The target is a bacterial DUF4440 domain-containing protein.

Target sequence: MGSEHLSMLEEQLRRAMIDSDLSTLDQLLADDLIFTNHLGQVMSKQDDLEAHRTGFVNIHSIVQSVQITRSQEEMAIVSVHSHICGEFGGMPSDVSLRFTRIWQRRNHQQWQVVAAHSTLVQEI

Starting minibinder sequence: MFGPSPEDKLVVEALMFLEENPDASEDDLKAFIEEQSDDYDPEYVELVIKNADKLLEYVNEMKELYGVPLSEEEQNIILAKFLSVLERDYEESR

The predicted pose of the binder on its target:
């Protein structure tokens, strides 16, 4: 419920993406998720799960920093810098992205990402 | 939550083909896309083939401006431009 709980959810998501943990991703992502990736494509939860299931995406590391949060009773906003190393479709990737994620409380104990947006970050 | 849609794997493969084959013609690119086509939605394959000349153009423009090999930032720019072209073409044909 507080910022520590939200940080634990964000850590669970980070590990699940690295591990391609479909069960955890299914629990943390809303069925009606709207995700806009850094290429401007709008992707669904099914698109994200399929990318992990088939091995199209393979993430080696995600290093998160500069996390900003705003919390309300039933909703939280996270902005986080993520340095990601991995591959997609066999193409190597080593990028920095800033994600904005919107978490929503579905019941007393479950929070899910209902919206996300990422953009490329150039570090100077 | 990372990378392009898995359905866009064909476009990623086409970009990699052009980087691995710097002398490839538009016809070579179209032949490559045709060879991959059994794994993809035929309508999507046709959309990519119809616009293959633009993918080649964008790759050649970036190579002329920035040299070879293409950086990841340059690859992302090409992908973003080309995927936008495909989306626009799809909408206009509906």
């Amino acid at each position: 419920m507080g910022s520590e709980h939200l940080s634990m959810l964000e850590e669970q998501l980070r590990r699940a993406m690295i591990d391609s943990d479909l069960s955890t991703l299914d629990q943390l992502l809303a069925d009606d998720l709207i995700f806009t990736n850094h290429l401007g494509q709008v992707m669904s939860k099914q698109d994200d799960l399929e990318a992990h299931r088939t091995g199209f995406v393979n993430i080696h590391s995600i290093v998160q920093s500069v996390q900003i949060t705003r919390s309300q009773e039933e909703m939280a906003i996270v902005s986080v810098h993520s340095h990601i190393c991995g591959e997609f479709g066999g193409m190597p990737s080593d990028v920095s992205l800033r994600f904005t994620r919107i978490w929503q409380r579905r019941n007393h104990q479950q929070w899910q990402v209902v919206a996300a947006h990422s953009t490329l970050v150039q570090e100077i | 939550m990372f990378g392009p849609s898995p359905e866009d794997k064909l476009v990623v493969e086409a970009l990699m083909f052009l980087e691995e084959n710097p002398d490839a013609s538009e016809d070579d690119l179209k032949a490559f896309i045709e060879e991959q086509s059994d794994d993809y939605d035929p309508e999507y394959v046709e959309l990519v083939i119809k616009n293959a000349d633009k993918l080649l153009e964008y790759v050649n423009e970036m190579k002329e401006l920035y040299g070879v090999p293409l950086s990841e930032e340059e690859q992302n720019i090409i992908l973003a431009k080309f995927l936008s072209v495909l989306e626009r073409d799809y909408e206009e044909s509906r």

All structures and binding effects described here are computed estimates, still to be confirmed by experiment.

## Step 1: Phe2, Leu15 and Glu72

The variant combining Phe2 to Thr, Leu15 to Ala and Glu72 to Gln was predicted to bind far more weakly than the starting parent sequence. No reliable complex emerged. The binder's Phe2, in its N-terminal loop, had nestled among the target's Val57, Ile59, Ile84, Phe88, Val95 and Leu97. Small, polar threonine probably filled that greasy pocket poorly, though the other mutations, both in helices, may have contributed.

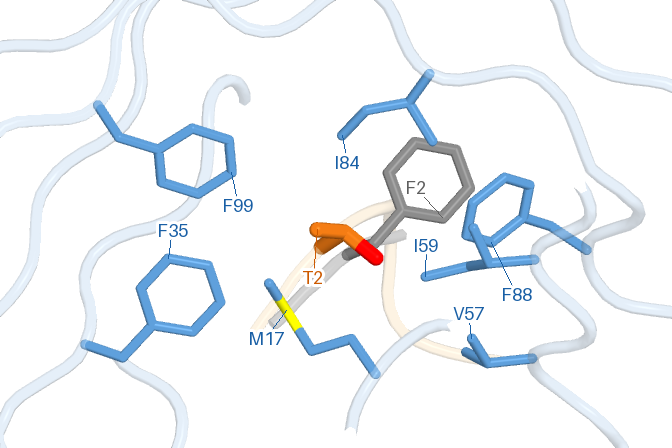
Phe2 to Thr near target Val57, Ile59, Ile84 and Phe88, with the old side chain gray, the new one orange and target residues blue. Here and below, any dashes link polar atoms that lie close in one sampled model; the text goes by what most predictions agree on, which may be fewer bonds.

## Step 2: Pro6

Pro6 to Lys likely left complex formation unaffected, and the parent sequence stayed. In the binder's first helix, proline had touched the target's Asp47, Glu50, Ala51 and Phe56. Lysine kept only Glu50, suggesting that the others mattered little here.

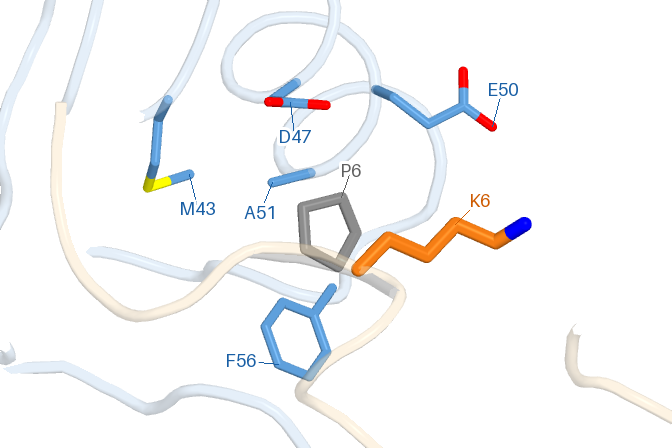
Pro6 to Lys beside target Asp47, Glu50, Ala51 and Phe56.

## Step 3: Asn76

The predicted outcome of Asn76 to His was a large gain in binding, making this the new parent sequence. From the binder's fourth helix, asparagine had rested against the target's Leu39. Histidine hydrogen-bonded to target His38 and Ser93 and pressed against Phe88 and Val95. Its flat, polar ring seemed well suited to a site mixing polar and greasy groups.

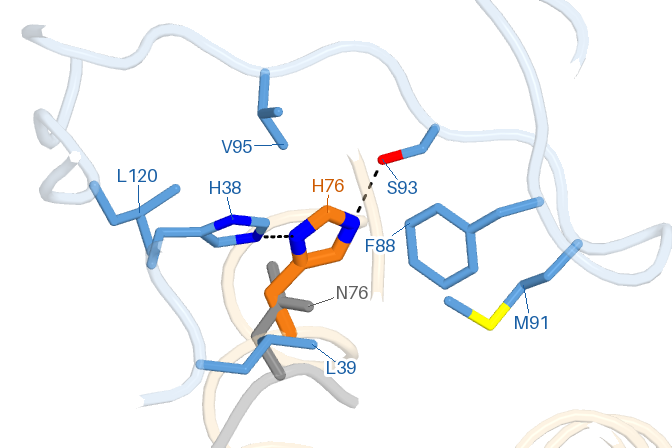
Asn76 to His among target His38, Phe88, Ser93 and Val95.

## Step 4: Gly3

In the Gly3 to Ala variant, predicted recognition of the target was far poorer, so it was dropped. The loop glycine had made a backbone hydrogen bond to target Asn37. Alanine can make the same bond, so that contact did not explain why the model found no dependable pose.

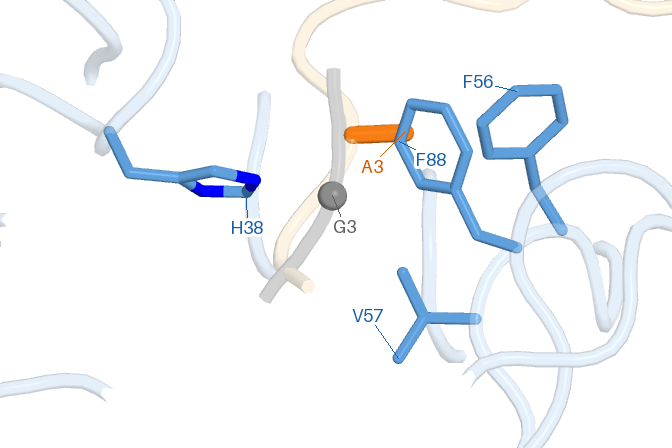
Gly3 to Ala near target His38, Phe56, Val57 and Phe88.

## Step 5: Pro6, Asp8 and Glu72

Introducing Pro6 to Met, Asp8 to Leu and Glu72 to Val brought no real shift in predicted binding, and the parent sequence stood. The binder moved, and its Met6 made no lasting contact. Position 8 traded a hydrogen bond to target Gln41 for packing against Leu39, Phe56 and Phe88. Val72 removed a negative charge near target Asp94 but lost a hydrogen bond to that residue's backbone. Gains and losses may have cancelled.

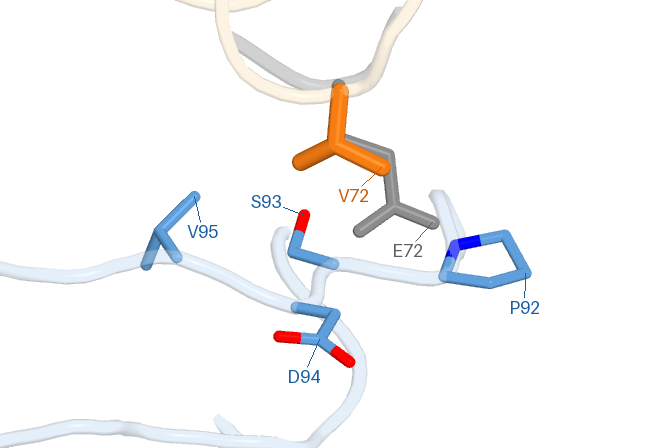
Glu72 to Val beside target Ser93, Asp94 and Val95.

## Step 6: Lys9, Val12 and Leu83

Set against the parent sequence, the variant with Lys9 to Arg, Val12 to Phe and Leu83 to Phe was a far weaker predicted binder and was discarded. The larger side chains kept most of their partners, but the binder's Phe2 lost target Val57 and Ser93, and its Ser5 lost a backbone hydrogen bond to target Gln41. Added bulk may have unsettled the loop, though no single mutation could be blamed.

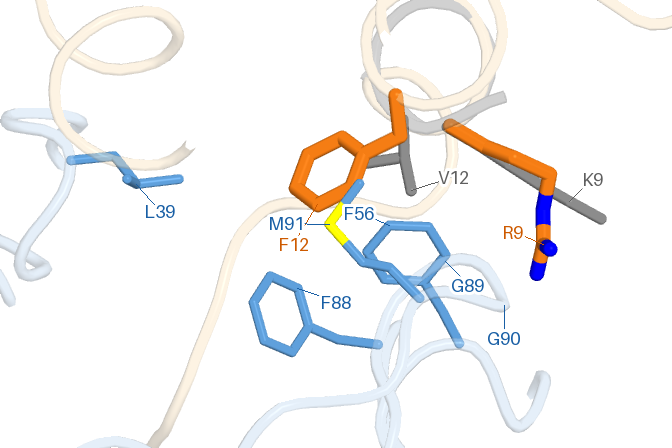
Val12 to Phe and Lys9 to Arg near target Phe56, Phe88, Gly89 and Met91.

## Step 7: Pro4

Pro4 to Val likely disfavored complex formation strongly and was not kept. The loop proline had lain against the target's Leu39, Phe56 and Phe88, whereas valine yielded no credible pose. Since both are hydrophobic, the shape and stiffness of proline's ring probably mattered.

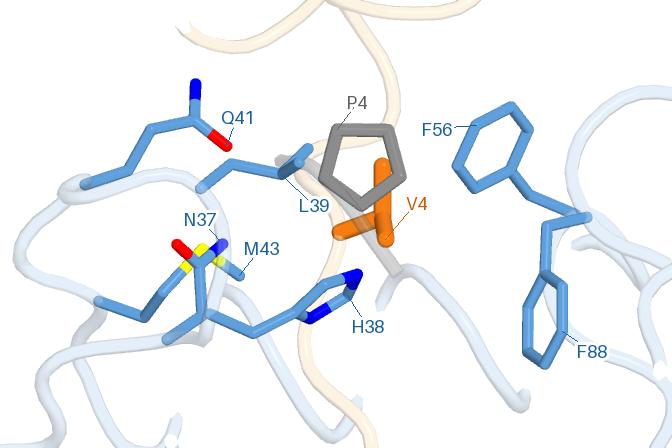
Pro4 to Val near target Leu39, Phe56 and Phe88.

## Step 8: Met1, Glu72 and Leu83

The computed outcome of Met1 to Glu, Glu72 to Ala and Leu83 to Gly was a large loss of binding, leaving the parent sequence in place. Glu1 formed a salt bridge with target Arg101, but put a charge beside the greasy Phe35 and Phe99. Ala72 lost the hydrogen bond to target Asp94's backbone, and Gly83 gave up packing against Leu39 and Gln41. Any of these could have outweighed the salt bridge.

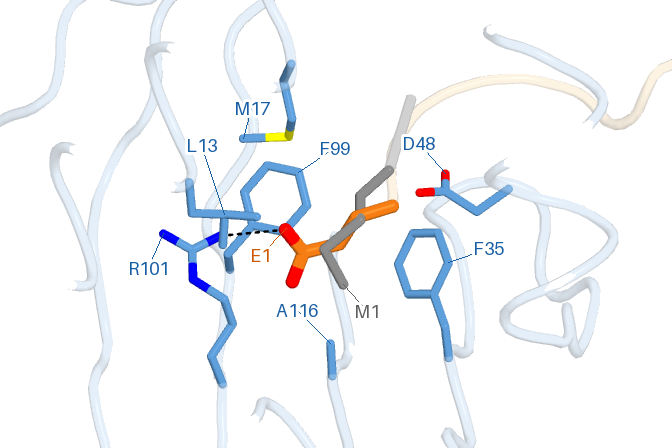
Met1 to Glu among target Met17, Phe35, Phe99 and Arg101.

## Step 9: Leu15

With Leu15 to Trp, modelled recognition of the target was poorer, and leucine stayed. From the binder's first helix, both side chains touched only target Met91. The larger ring found no new partner, and the contacts did not explain the decline.

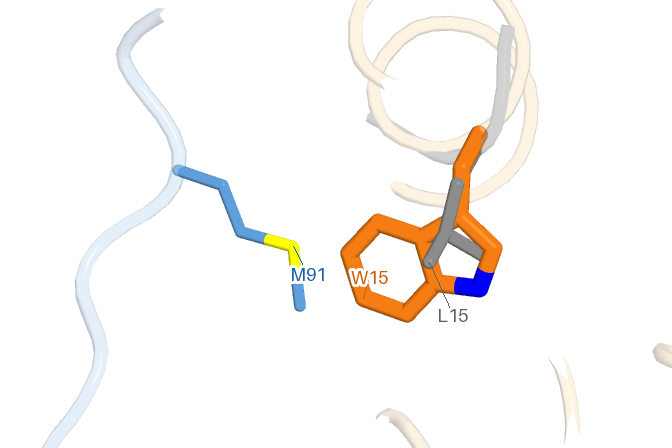
Leu15 to Trp beside target Met91.

## Step 10: Pro4

Introducing Pro4 to Thr produced a steep decline in predicted binding, so proline remained. Like valine, threonine gave no trustworthy pose. Neither branched side chain appeared able to replace the ring against target Leu39, Phe56 and Phe88.

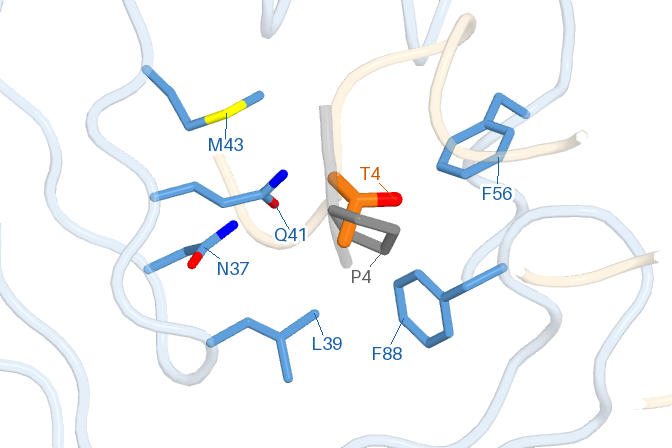
Pro4 to Thr near target Leu39, Phe56 and Phe88.

## Step 11: Ile77

The Ile77 to Pro variant was computed to bind far more weakly than the parent sequence and was set aside. Isoleucine had only grazed target Leu120, yet no convincing complex formed without it. Proline probably disrupted the binder's fourth helix, right beside His76.

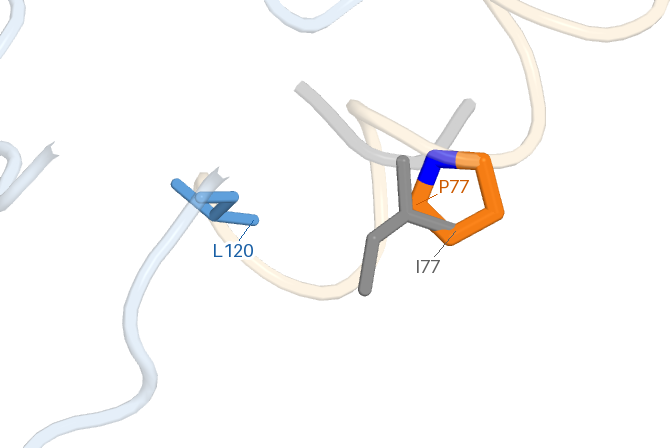
Ile77 to Pro beside target Leu120.

## Step 12: Ser5, Tyr58 and His76

Together, Ser5 to Pro, Tyr58 to Ala and His76 to Asn likely disfavored complex formation heavily, and none was kept. No reliable pose was found. The mutations removed histidine's hydrogen bonds to target His38 and Ser93, constrained a backbone that had bonded to target Gln41, and trimmed a helix residue away from the interface. The starting design had docked with Asn76, so that reversal was probably not the whole cause.

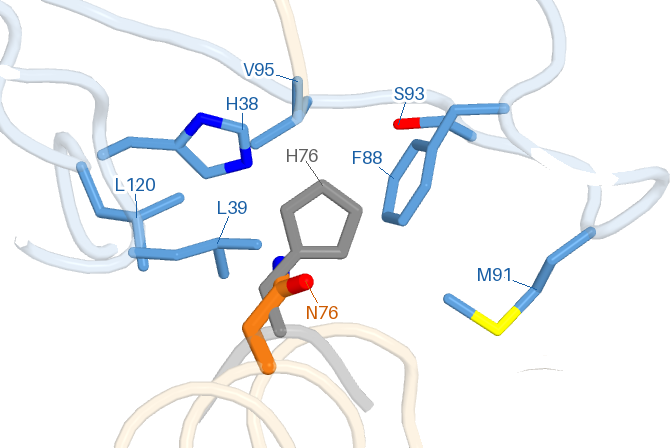
His76 to Asn among target His38, Phe88, Ser93 and Val95.

## Step 13: Pro6

The expected outcome of Pro6 to Leu was no real change in binding, and the parent sequence was retained. Leucine kept target Phe56 and exchanged Asp47, Glu50 and Ala51 for Thr54. Position 6 again looked tolerant.

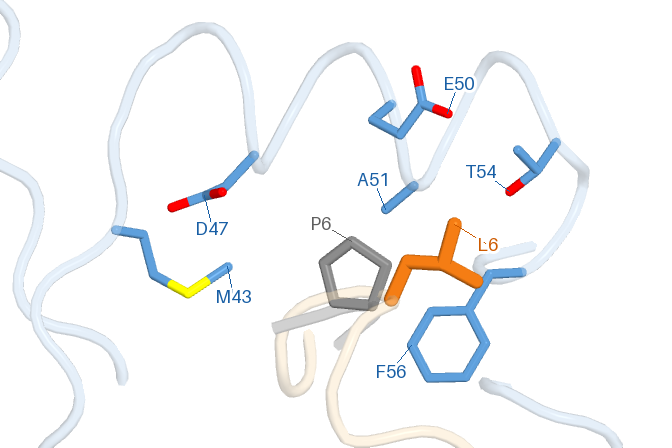
Pro6 to Leu near target Glu50, Ala51, Thr54 and Phe56.

## Step 14: Glu73

In the Glu73 to Leu variant, predicted recognition was poorer, so glutamate stayed. This fourth-helix position switched from target Gln122 to Leu120. A polar side chain may have suited this spot near the target's C-terminus better than a greasy one.

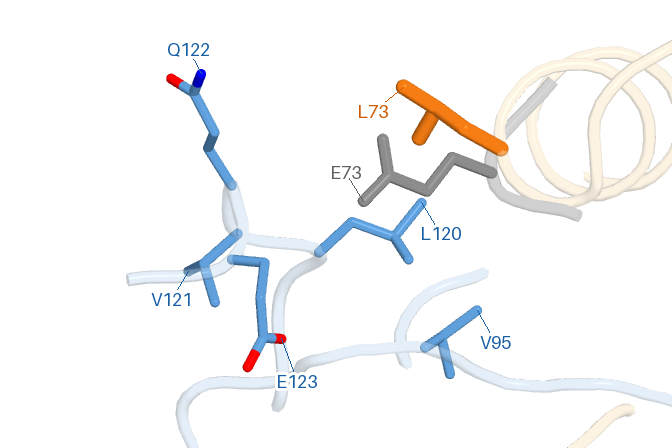
Glu73 to Leu near target Leu120 and Gln122.

## Step 15: Ser5

Introducing Ser5 to Leu improved predicted binding, and the variant became the parent sequence. This loop position kept its backbone hydrogen bond to target Gln41, while leucine added packing against Gln41, Met43 and Asp47. The longer, nonpolar side chain apparently covered surface that serine had left open.

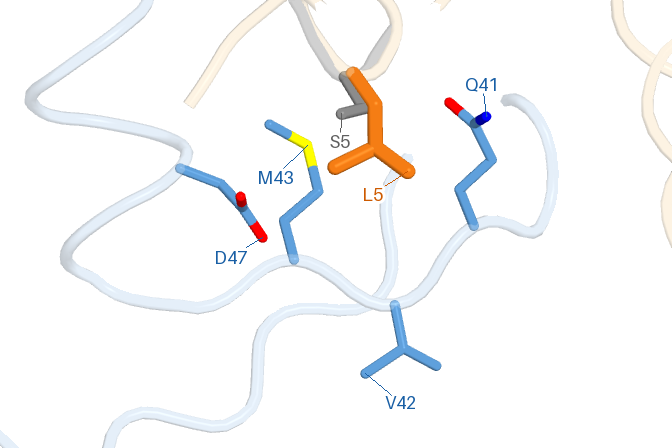
Ser5 to Leu beside target Gln41, Met43 and Asp47.

## Step 16: Val12

Compared with the parent sequence, the Val12 to Ile variant was a weaker predicted binder and went no further. Isoleucine kept target Phe88, Gly89 and Met91 and added Phe56. However, the binder's His76 lost Val95 and its hydrogen bond to Ser93 on the target. Slightly more bulk in the first helix may have disturbed a more valuable site.

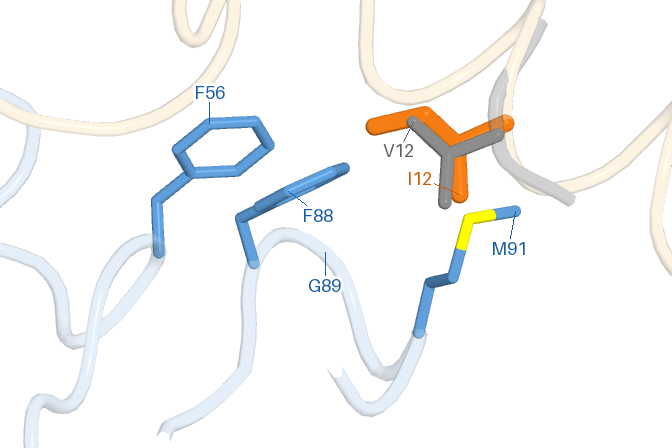
Val12 to Ile among target Phe56, Phe88, Gly89 and Met91.

## Step 17: Gly3, Asp8 and Glu72

Gly3 to Ala, Asp8 to Ser and Glu72 to Ser together likely favored complex formation, and all were carried forward. Ala3 kept the backbone hydrogen bond to target Asn37 and added contact with Val57. The serines preserved hydrogen bonds to target Gln41 and the Asp94 backbone while shedding negative charge, which may have suited this acidic target. No mutation could be credited alone, and given step 4, alanine's effect seemed to depend on the surrounding sequence.

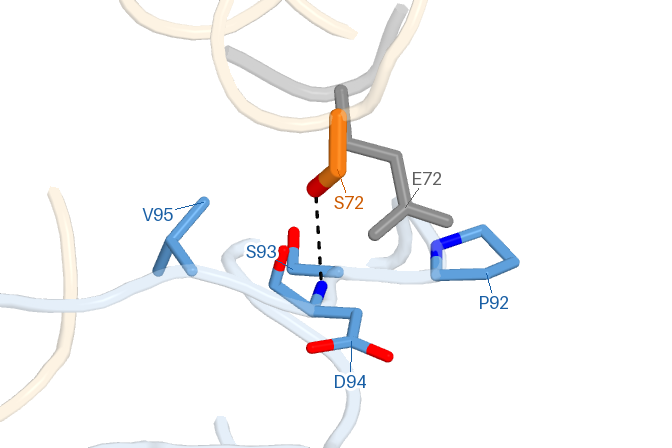
Glu72 to Ser beside target Ser93, Asp94 and Val95.

## Step 18: Pro4

The modelled outcome of Pro4 to Glu was a loss of binding, and the parent sequence held. Proline had sat against target Phe56, Phe88 and Gly89, while glutamate made no stable contact. The binder shifted, and its Met1 lost target Leu33, Phe35 and the hydrogen bond to Asp48. Once more, the ring seemed necessary to position the loop.

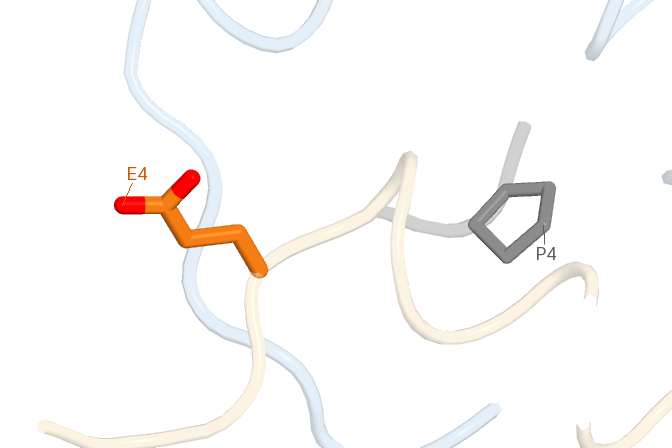
Pro4 to Glu, with the old binder laid onto the new pose and no target residue close enough to draw.

## What this target wants

The best design came from step 17, with a confidently modelled interface and far better predicted binding than the start. It carried Gly3 to Ala, Ser5 to Leu, Asp8 to Ser, Glu72 to Ser and Asn76 to His.

Final sequence: MFAPLPESKLVVEALMFLEENPDASEDDLKAFIEEQSDDYDPEYVELVIKNADKLLEYVNEMKELYGVPLSSEEQHIILAKFLSVLERDYEESR

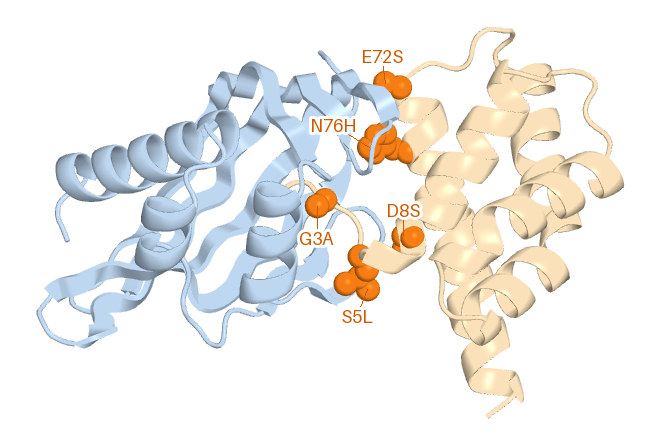
The final complex, with the target pale blue, the binder pale orange and side chains that differ from the start as orange spheres.

The predictions favored a largely hydrophobic N-terminal loop on the binder: Met1 against target Phe35, Phe2 in the pocket around Ile59 and Ile84, rigid Pro4 against Phe56 and Phe88, and Leu5 over Met43. Backbone hydrogen bonds to target Asn37, Gln41 and Asp48 accompanied this packing. Met1 and Phe2 were only changed alongside other residues, so the case for them was less direct.

In the binder's helices, the predictions favored His76, whose ring both packed and hydrogen-bonded between target His38 and Ser93. They also favored compact Val12 and polar Glu73, and accepted small hydrogen-bonding serines at 8 and 72. Position 6 was forgiving. They argued against replacing Pro4, enlarging positions 12 or 15, making position 73 greasy, or putting proline into the fourth helix.